The target was a PucR C-terminal helix-turn-helix domain-containing protein from Lactobacillaceae, and the sequence used may represent just one domain of it. Its binding site lay mainly on a helical surface near the C-terminus, where aromatic and aliphatic side chains sit among lysines, and extended to a stretch near the N-terminus.

Target sequence: MKKLSRVQDSRLYPEEMDQLLENHEMFETIREFFRQNESVKKTSQALITHPNTVRYRLEMIYKRTGLDYRLTNDKFLIYIAFIKKLLAKVNNE

The binder was a nanobody (VHH) of 123 residues, with this starting sequence: QVQLQESGGGLVQPGGSLRLSCAASGDISNVIAMGWYRQAPGHQRELVAVKFLDGREFYTESVKGRFTISRDNARKMVYLQMNSLKPEDTAVYYCNAAALVLRGGDVYVPFYWGQGTQVTVSS

All structures and binding outcomes described here came from computation, not from measurement. Each mutant was built on and compared with the template, meaning the best design up to that point. Residues are numbered sequentially along each chain, without an antibody numbering scheme.

## Mutant 1: Arg56Ser

Arg56Ser, in CDR2, was predicted to impair binding severely. The arginine had lain against the target's Phe34 and Tyr79, hydrogen bonding to the backbone of the former and also to the latter. The mutant could not be docked with confidence, so its contacts were unknown, but serine was probably too small to cover this aromatic surface. The starting design remained the template.

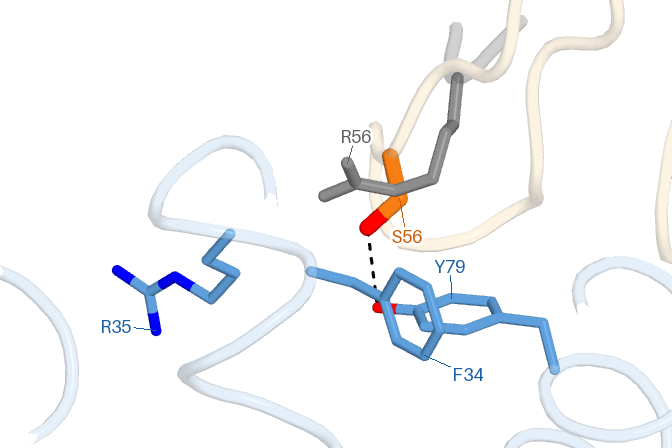
Arg56Ser is shown near Phe34, Arg35 and Tyr79, with the old side chain in gray, the new one in orange and target residues in blue. Here and below, any dashes link polar atoms that lie close in one sampled model; a bond that most other predictions lack is treated as absent in the text.

## Mutant 2: Asp54Thr and Phe58Leu

Together, the CDR2 mutations Asp54Thr and Phe58Leu were predicted to impair binding. Asp54 had packed against the target's Tyr79 and formed a hydrogen bond with it, while Phe58 had contacted the target's Phe34, Lys75, Phe76 and Tyr79. No reliable complex emerged. Removing either the carboxylate or the aromatic ring could have been responsible, and neither mutation was kept.

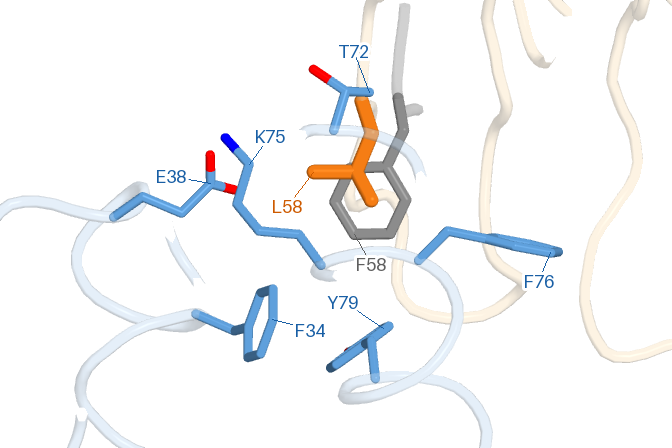
Phe58Leu is shown with the target's Phe34, Lys75, Phe76 and Tyr79.

## Mutant 3: Arg56Ile

A large improvement in binding was predicted for Arg56Ile. The binder shifted, and isoleucine packed against the target's Tyr79 without the arginine's hydrogen bonds or its contact with Phe34. Those bonds were evidently dispensable. Taken with the serine result, this suggested that position 56 needed nonpolar bulk against the tyrosine ring, which isoleucine could supply with less flexibility than arginine and no charge to desolvate. This mutant became the template.

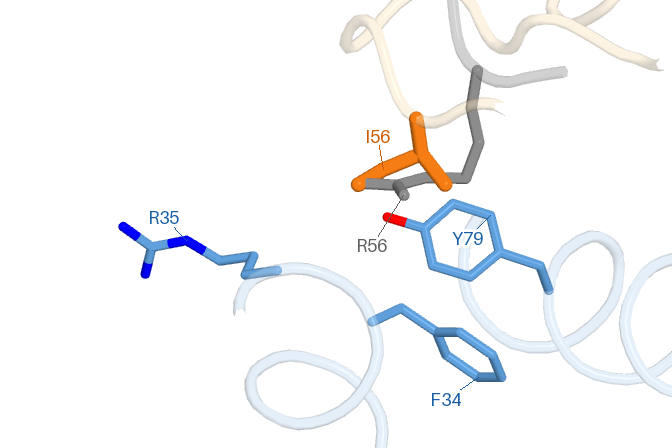
Arg56Ile is shown beside the target's Phe34, Arg35 and Tyr79.

## Mutant 4: Asp54Ser

Asp54Ser was predicted to impair binding greatly and was discarded. Serine still formed a hydrogen bond to the target's Tyr79, but it lacked the aspartate's packing against that residue. A hydrogen bond alone therefore seemed insufficient. A charged carboxylate is generally a stronger acceptor than a hydroxyl, which may have mattered along with the loss of size.

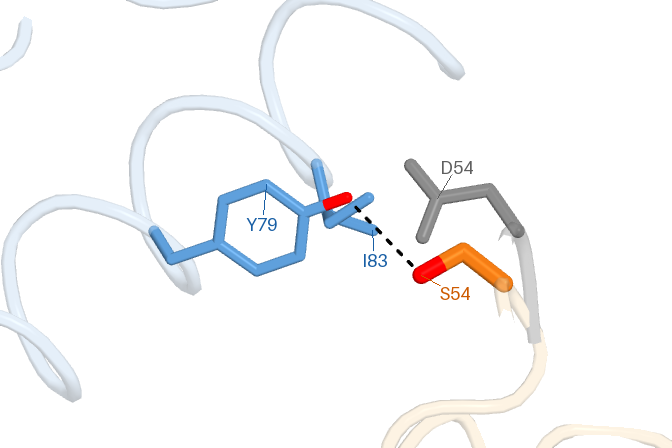
Asp54Ser is shown near the target's Tyr79 and Ile83.

## Mutant 5: Val50Arg and Asn96Ser

Combining Val50Arg in CDR2 with Asn96Ser in CDR3 was predicted to impair binding severely. Val50 had rested on the target's Phe76, whereas Asn96 had no consistent contact with the target. The mutant's placement was uncertain. Forcing a long, charged side chain into a nonpolar contact was a plausible cause, although an effect of Asn96Ser on the nanobody itself could not be excluded. Both mutations were dropped.

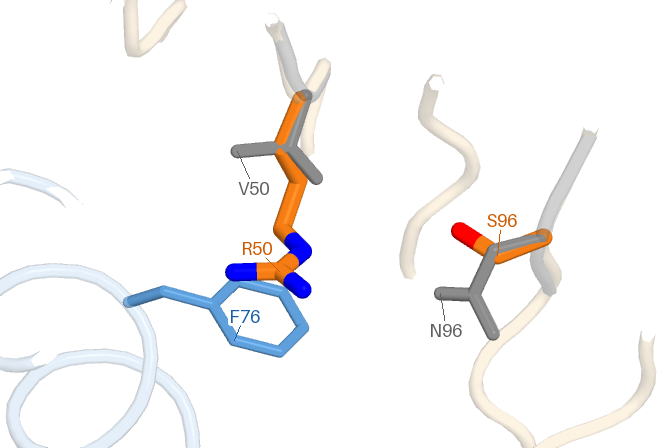
Val50Arg and Asn96Ser are shown with the target's Phe76, with the mutant superimposed on the earlier design's pose.

## Mutant 6: Asp54Asn

Asp54Asn was predicted to cause a large impairment of binding. The aspartate had both packed and hydrogen bonded with the target's Tyr79, but the asparagine mutant gave no dependable binding arrangement. Because asparagine is almost the same size and shape, the comparison pointed to the carboxylate itself, consistent with the serine result. Asp54 was retained.

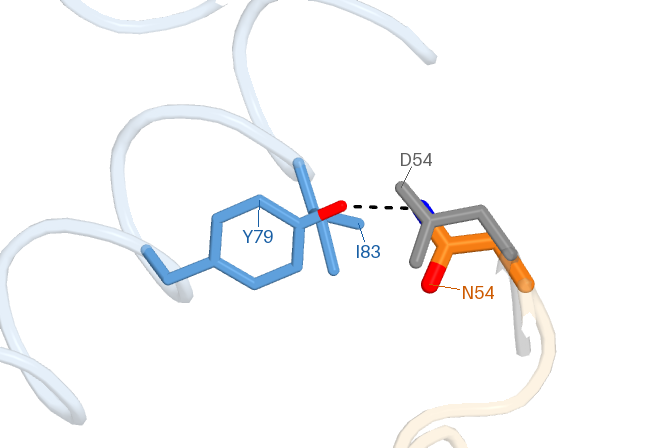
Asp54Asn is shown beside the target's Tyr79 and Ile83.

## Mutant 7: Phe58Tyr

With Phe58Tyr, binding was predicted to be greatly impaired. The phenylalanine had fitted among the target's Phe34, Lys75, Phe76 and Tyr79, and the mutant could not be positioned reliably. Tyrosine adds only a hydroxyl, but in a closely packed site that group may find neither room nor a partner to replace water. The template was unchanged.

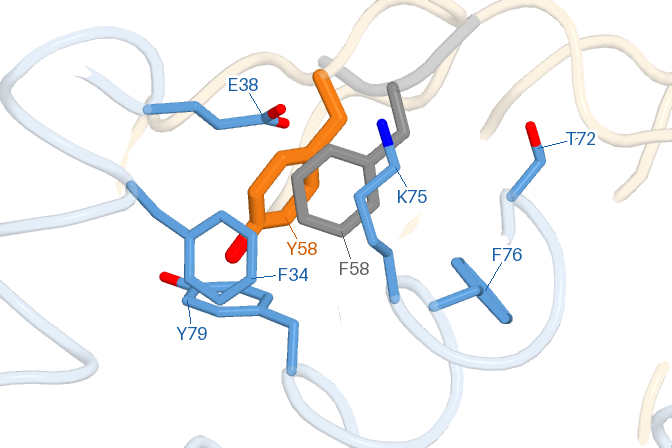
Phe58Tyr is shown among the target's Phe34, Lys75, Phe76 and Tyr79.

## Mutant 8: Val107Leu

Val107Leu, in CDR3, was predicted to improve binding. Both valine and leucine packed against the target's Lys84, although the binder shifted with the mutation. Lysine has a hydrocarbon stem beneath its charged tip, and the longer leucine may have covered that stem better. Leu107 joined Ile56 in the template.

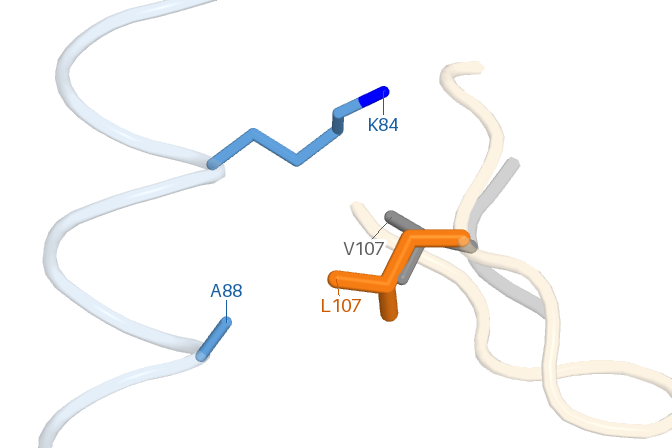
Val107Leu is shown near the target's Lys84 and Ala88.

## Mutant 9: Val109Trp

A severe impairment of binding was predicted for Val109Trp in CDR3. The valine had sat against the target's Leu12 and Ile80, linking the N-terminal stretch and the helical surface. No convincing complex was obtained with tryptophan, whose large indole probably did not fit this space. Valine was kept.

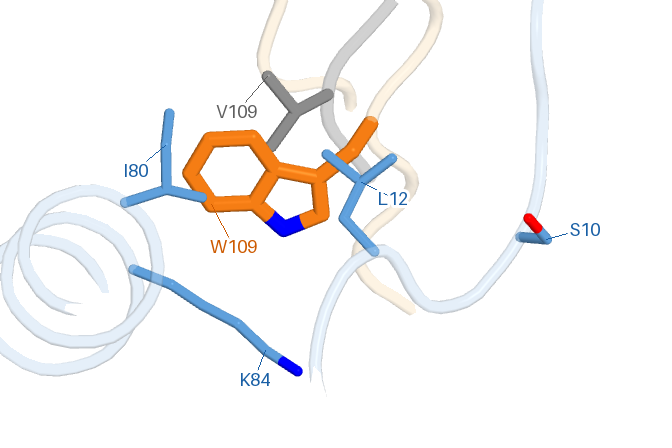
Val109Trp is shown with the target's Ser10, Leu12, Ile80 and Lys84.

## Mutant 10: Phe111Tyr

Phe111Tyr, also in CDR3, was predicted to impair binding and was not adopted. Phenylalanine had contacted the target's Leu4, Leu12 and Phe76, but tyrosine retained only Phe76. The binder moved, and the backbone hydrogen bond from its Tyr59 to the target's Thr72 was lost. The hydroxyl seemed poorly suited to these nonpolar surroundings, with effects reaching as far as CDR2.

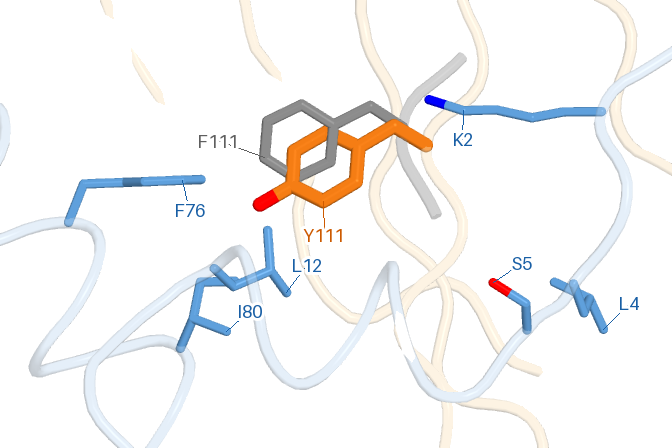
Phe111Tyr is shown with target residues including Leu4, Leu12, Phe76 and Ile80.

## Mutant 11: Val109Leu

The mutation Val109Leu was predicted to impair binding. Leucine kept the contacts with the target's Leu12 and Ile80 and added Phe76, while the binder's Ile56 gained a contact with the target's Arg35. However, the binder shifted, and its Tyr59 lost the backbone hydrogen bond to the target's Thr72. Extra contacts did not necessarily mean a better fit. As with tryptophan, the site appeared to resist a side chain larger than valine, and the template stood.

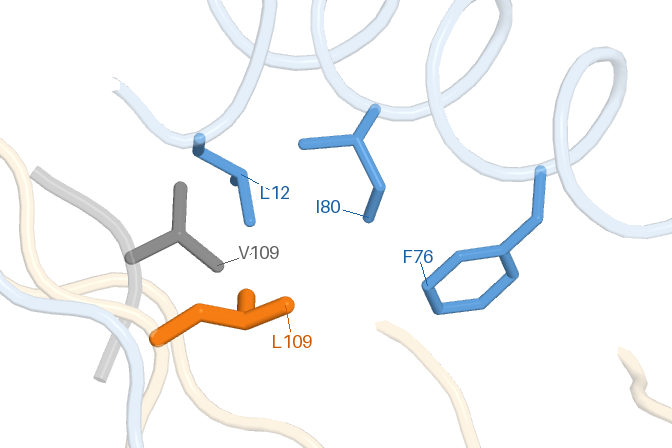
Val109Leu is shown against the target's Leu12, Phe76 and Ile80.

## Mutant 12: Phe52Leu

Binding was predicted to be severely impaired by Phe52Leu in CDR2. Phenylalanine had spanned the target's Phe76, Tyr79 and Ile80, whereas leucine no longer reached Ile80. The binder's Ile32 also lost contact with the target's Ile83. New contacts from the binder's Ala33 and Leu47 to the target's Phe76 and Asn73, respectively, did not compensate. Filling this central position seemed to take a broad, flat ring, and Phe52 stayed.

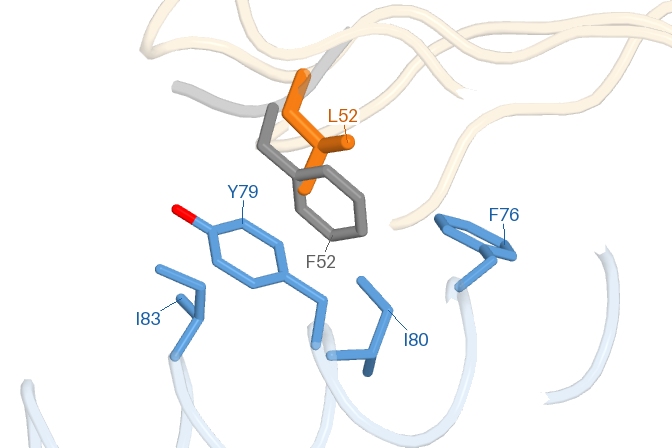
Phe52Leu is shown with the target's Phe76, Tyr79, Ile80 and Ile83.

## Mutant 13: Phe58Tyr

Phe58Tyr, now made on the template containing Leu107, was again predicted to impair binding greatly. In place of phenylalanine's packing with the target's Phe34, Lys75, Phe76 and Tyr79, there was once more no trustworthy arrangement. The repeat supported the inference that this site did not accommodate a hydroxyl, and the mutant was discarded.

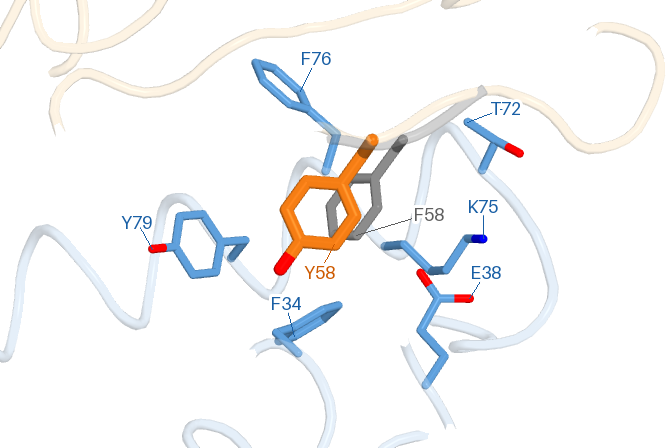
Phe58Tyr is shown near the target's Phe34, Glu38, Thr72, Lys75, Phe76 and Tyr79.

## Mutant 14: Ile32Asp

For Ile32Asp in CDR1, the prediction was a large impairment of binding. Isoleucine had packed against the target's Ile83, but aspartate only grazed it, and the binder changed position. A carboxylate is costly to strip of water and gains little from an aliphatic neighbor, which probably explained the result. Ile32 was retained.

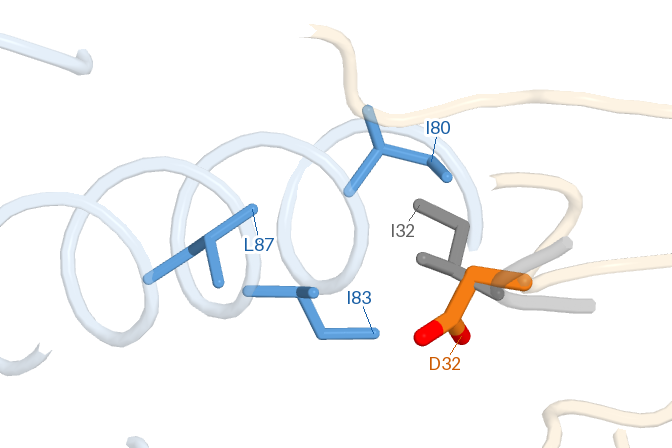
Ile32Asp is shown near the target's Ile80, Ile83 and Leu87.

## Mutant 15: Leu107Phe

Leu107Phe was predicted to leave binding essentially unchanged. The ring preserved leucine's contact with the target's Lys84 and also reached Ala88. This position apparently had room for a larger nonpolar group, but gained nothing clear from going beyond leucine, which remained in the template.

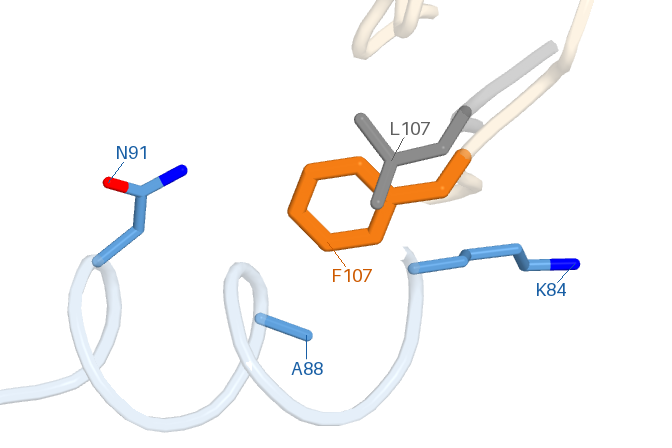
Leu107Phe is shown beside the target's Lys84, Ala88 and Asn91.

## Mutant 16: Ala33Ser and Pro110Val

Ala33Ser in CDR1 and Pro110Val in CDR3 were together predicted to improve binding. Neither original residue had made a persistent contact with the target. Ser33 lightly brushed the target's Phe76 and Ile80, and Val110 packed against the target's Val7. The added nonpolar contact may have helped, as might releasing proline's constraint on the loop, but the contributions of the two mutations could not be separated. Both entered the template.

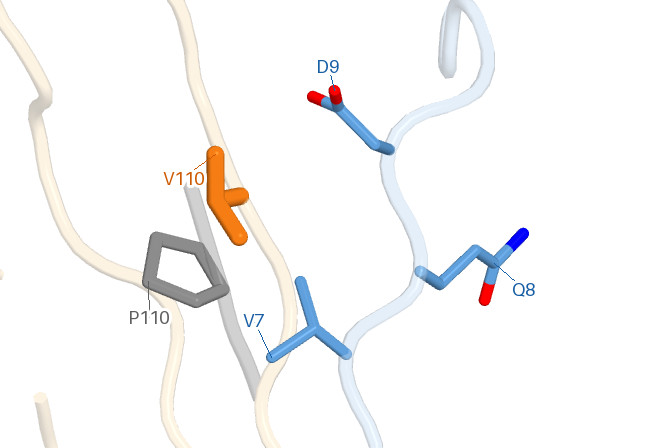
Pro110Val is shown near the target's Val7, Gln8 and Asp9.

## Mutant 17: Arg103Met

Little change in binding was predicted for Arg103Met in CDR3. Arg103 had formed a salt bridge with the target's Asp9 in the starting design, but it had no stable contact in the current template. Methionine packed against the target's Gln8, and the binder's Val110 gained a contact with the target's Leu4. These probably peripheral contacts brought no clear benefit, so the mutation was not carried forward.

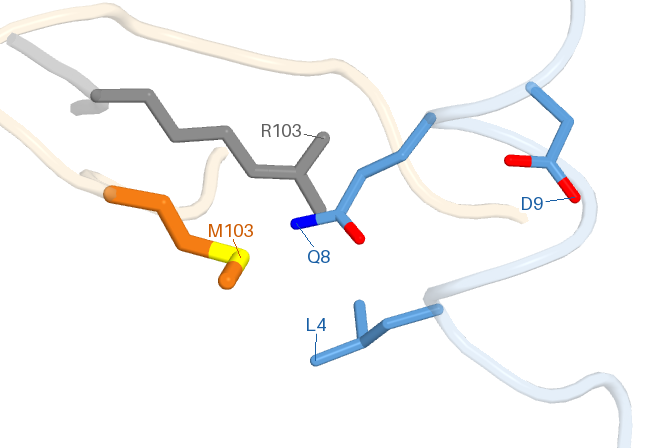
Arg103Met is shown with the target's Leu4, Gln8 and Asp9.

## Mutant 18: Arg103Val

Arg103Val was predicted neither to improve nor to impair binding appreciably. Like arginine, valine made no lasting contact with the target, although the binder's Leu107 lost a contact that it had by then formed with the target's Ala88. The similar outcomes for arginine, methionine and valine suggested that this side chain contributed little. The template kept Arg103.

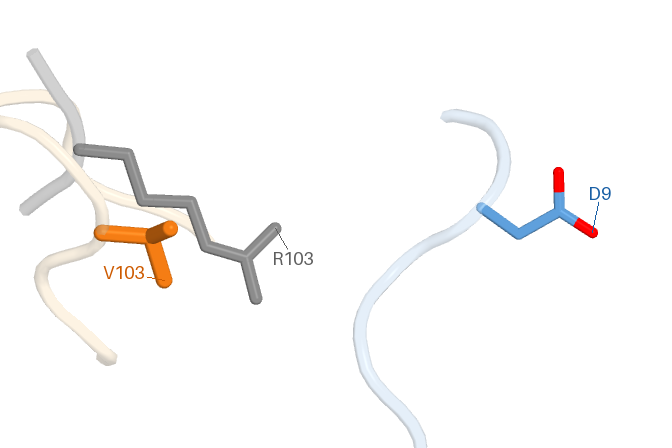
Arg103Val is shown near the target's Asp9.

## Mutant 19: Val109Leu

On the template containing Ser33 and Val110, Val109Leu was again predicted to impair binding. Leucine touched the target's Leu12 and Ile80, just as valine had. Elsewhere, the binder's Leu100 lost contact with the target's Leu87, and its Leu107 with Ala88. The larger side chain may have eased CDR3 away from the helix, consistent with the other enlargements tried here. Val109 was retained.

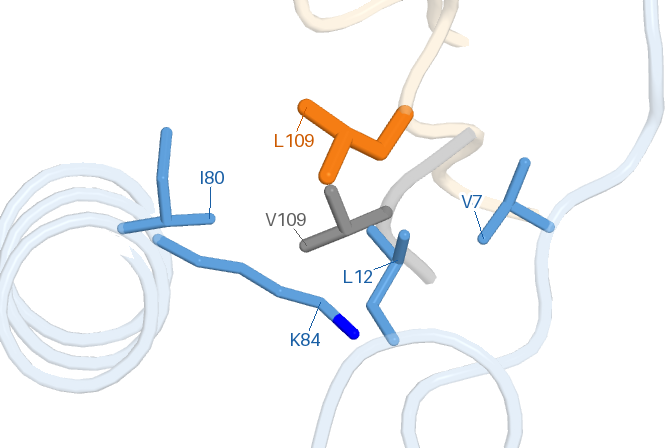
Val109Leu is shown with the target's Val7, Leu12, Ile80 and Lys84.

## The resulting design

The best design was mutant 16, which carried Ala33Ser, Arg56Ile, Val107Leu and Pro110Val. It was predicted to bind far better than the starting nanobody, and its interface was modelled with confidence.

Final sequence: QVQLQESGGGLVQPGGSLRLSCAASGDISNVISMGWYRQAPGHQRELVAVKFLDGIEFYTESVKGRFTISRDNARKMVYLQMNSLKPEDTAVYYCNAAALVLRGGDLYVVFYWGQGTQVTVSS

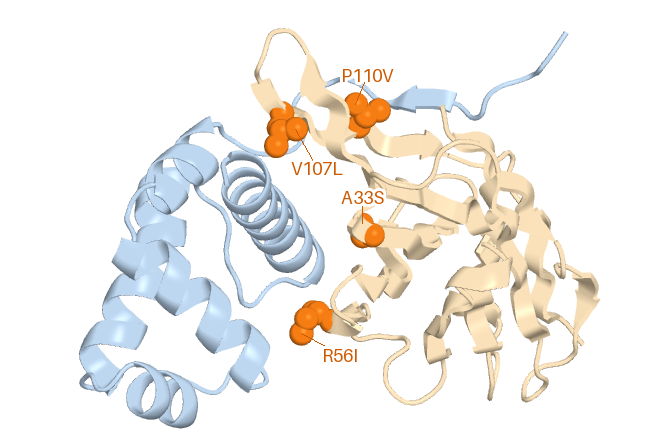
The whole final complex is shown with the target in pale blue, the binder in pale orange and the side chains that differ from the start as orange spheres.

## What this target wants from a binder

The predictions favored close nonpolar packing around the target's Phe76, Tyr79 and Ile80. On the binder, phenylalanines at positions 52, 58 and 111 carried much of this surface, supported by Leu47 and Val50 against the target's Phe76 and by Ile32 against Ile80 and Ile83. The target's Tyr79 was best served by a carboxylate at binder position 54 and a branched nonpolar side chain at 56. The backbone hydrogen bond from the binder's Tyr59 to the target's Thr72 also persisted in the best design.

In CDR3, the predictions favored a compact valine at 109 against the target's Leu12 and Ile80, and leucine or phenylalanine at 107 against Lys84, with the binder's Leu100 covering Lys84 and Leu87 of the target. Val110 and Ser33 were favored as a pair, while position 103 tolerated varied side chains.

The changes they disfavored were a hydroxyl on the ring at 58 or 111, leucine at 52, serine at 56, neutral replacements for Asp54, and extra bulk at 109. Charge in the nonpolar contacts was also disfavored, clearly for aspartate at 32 and possibly for arginine at 50, which was tested only alongside another mutation.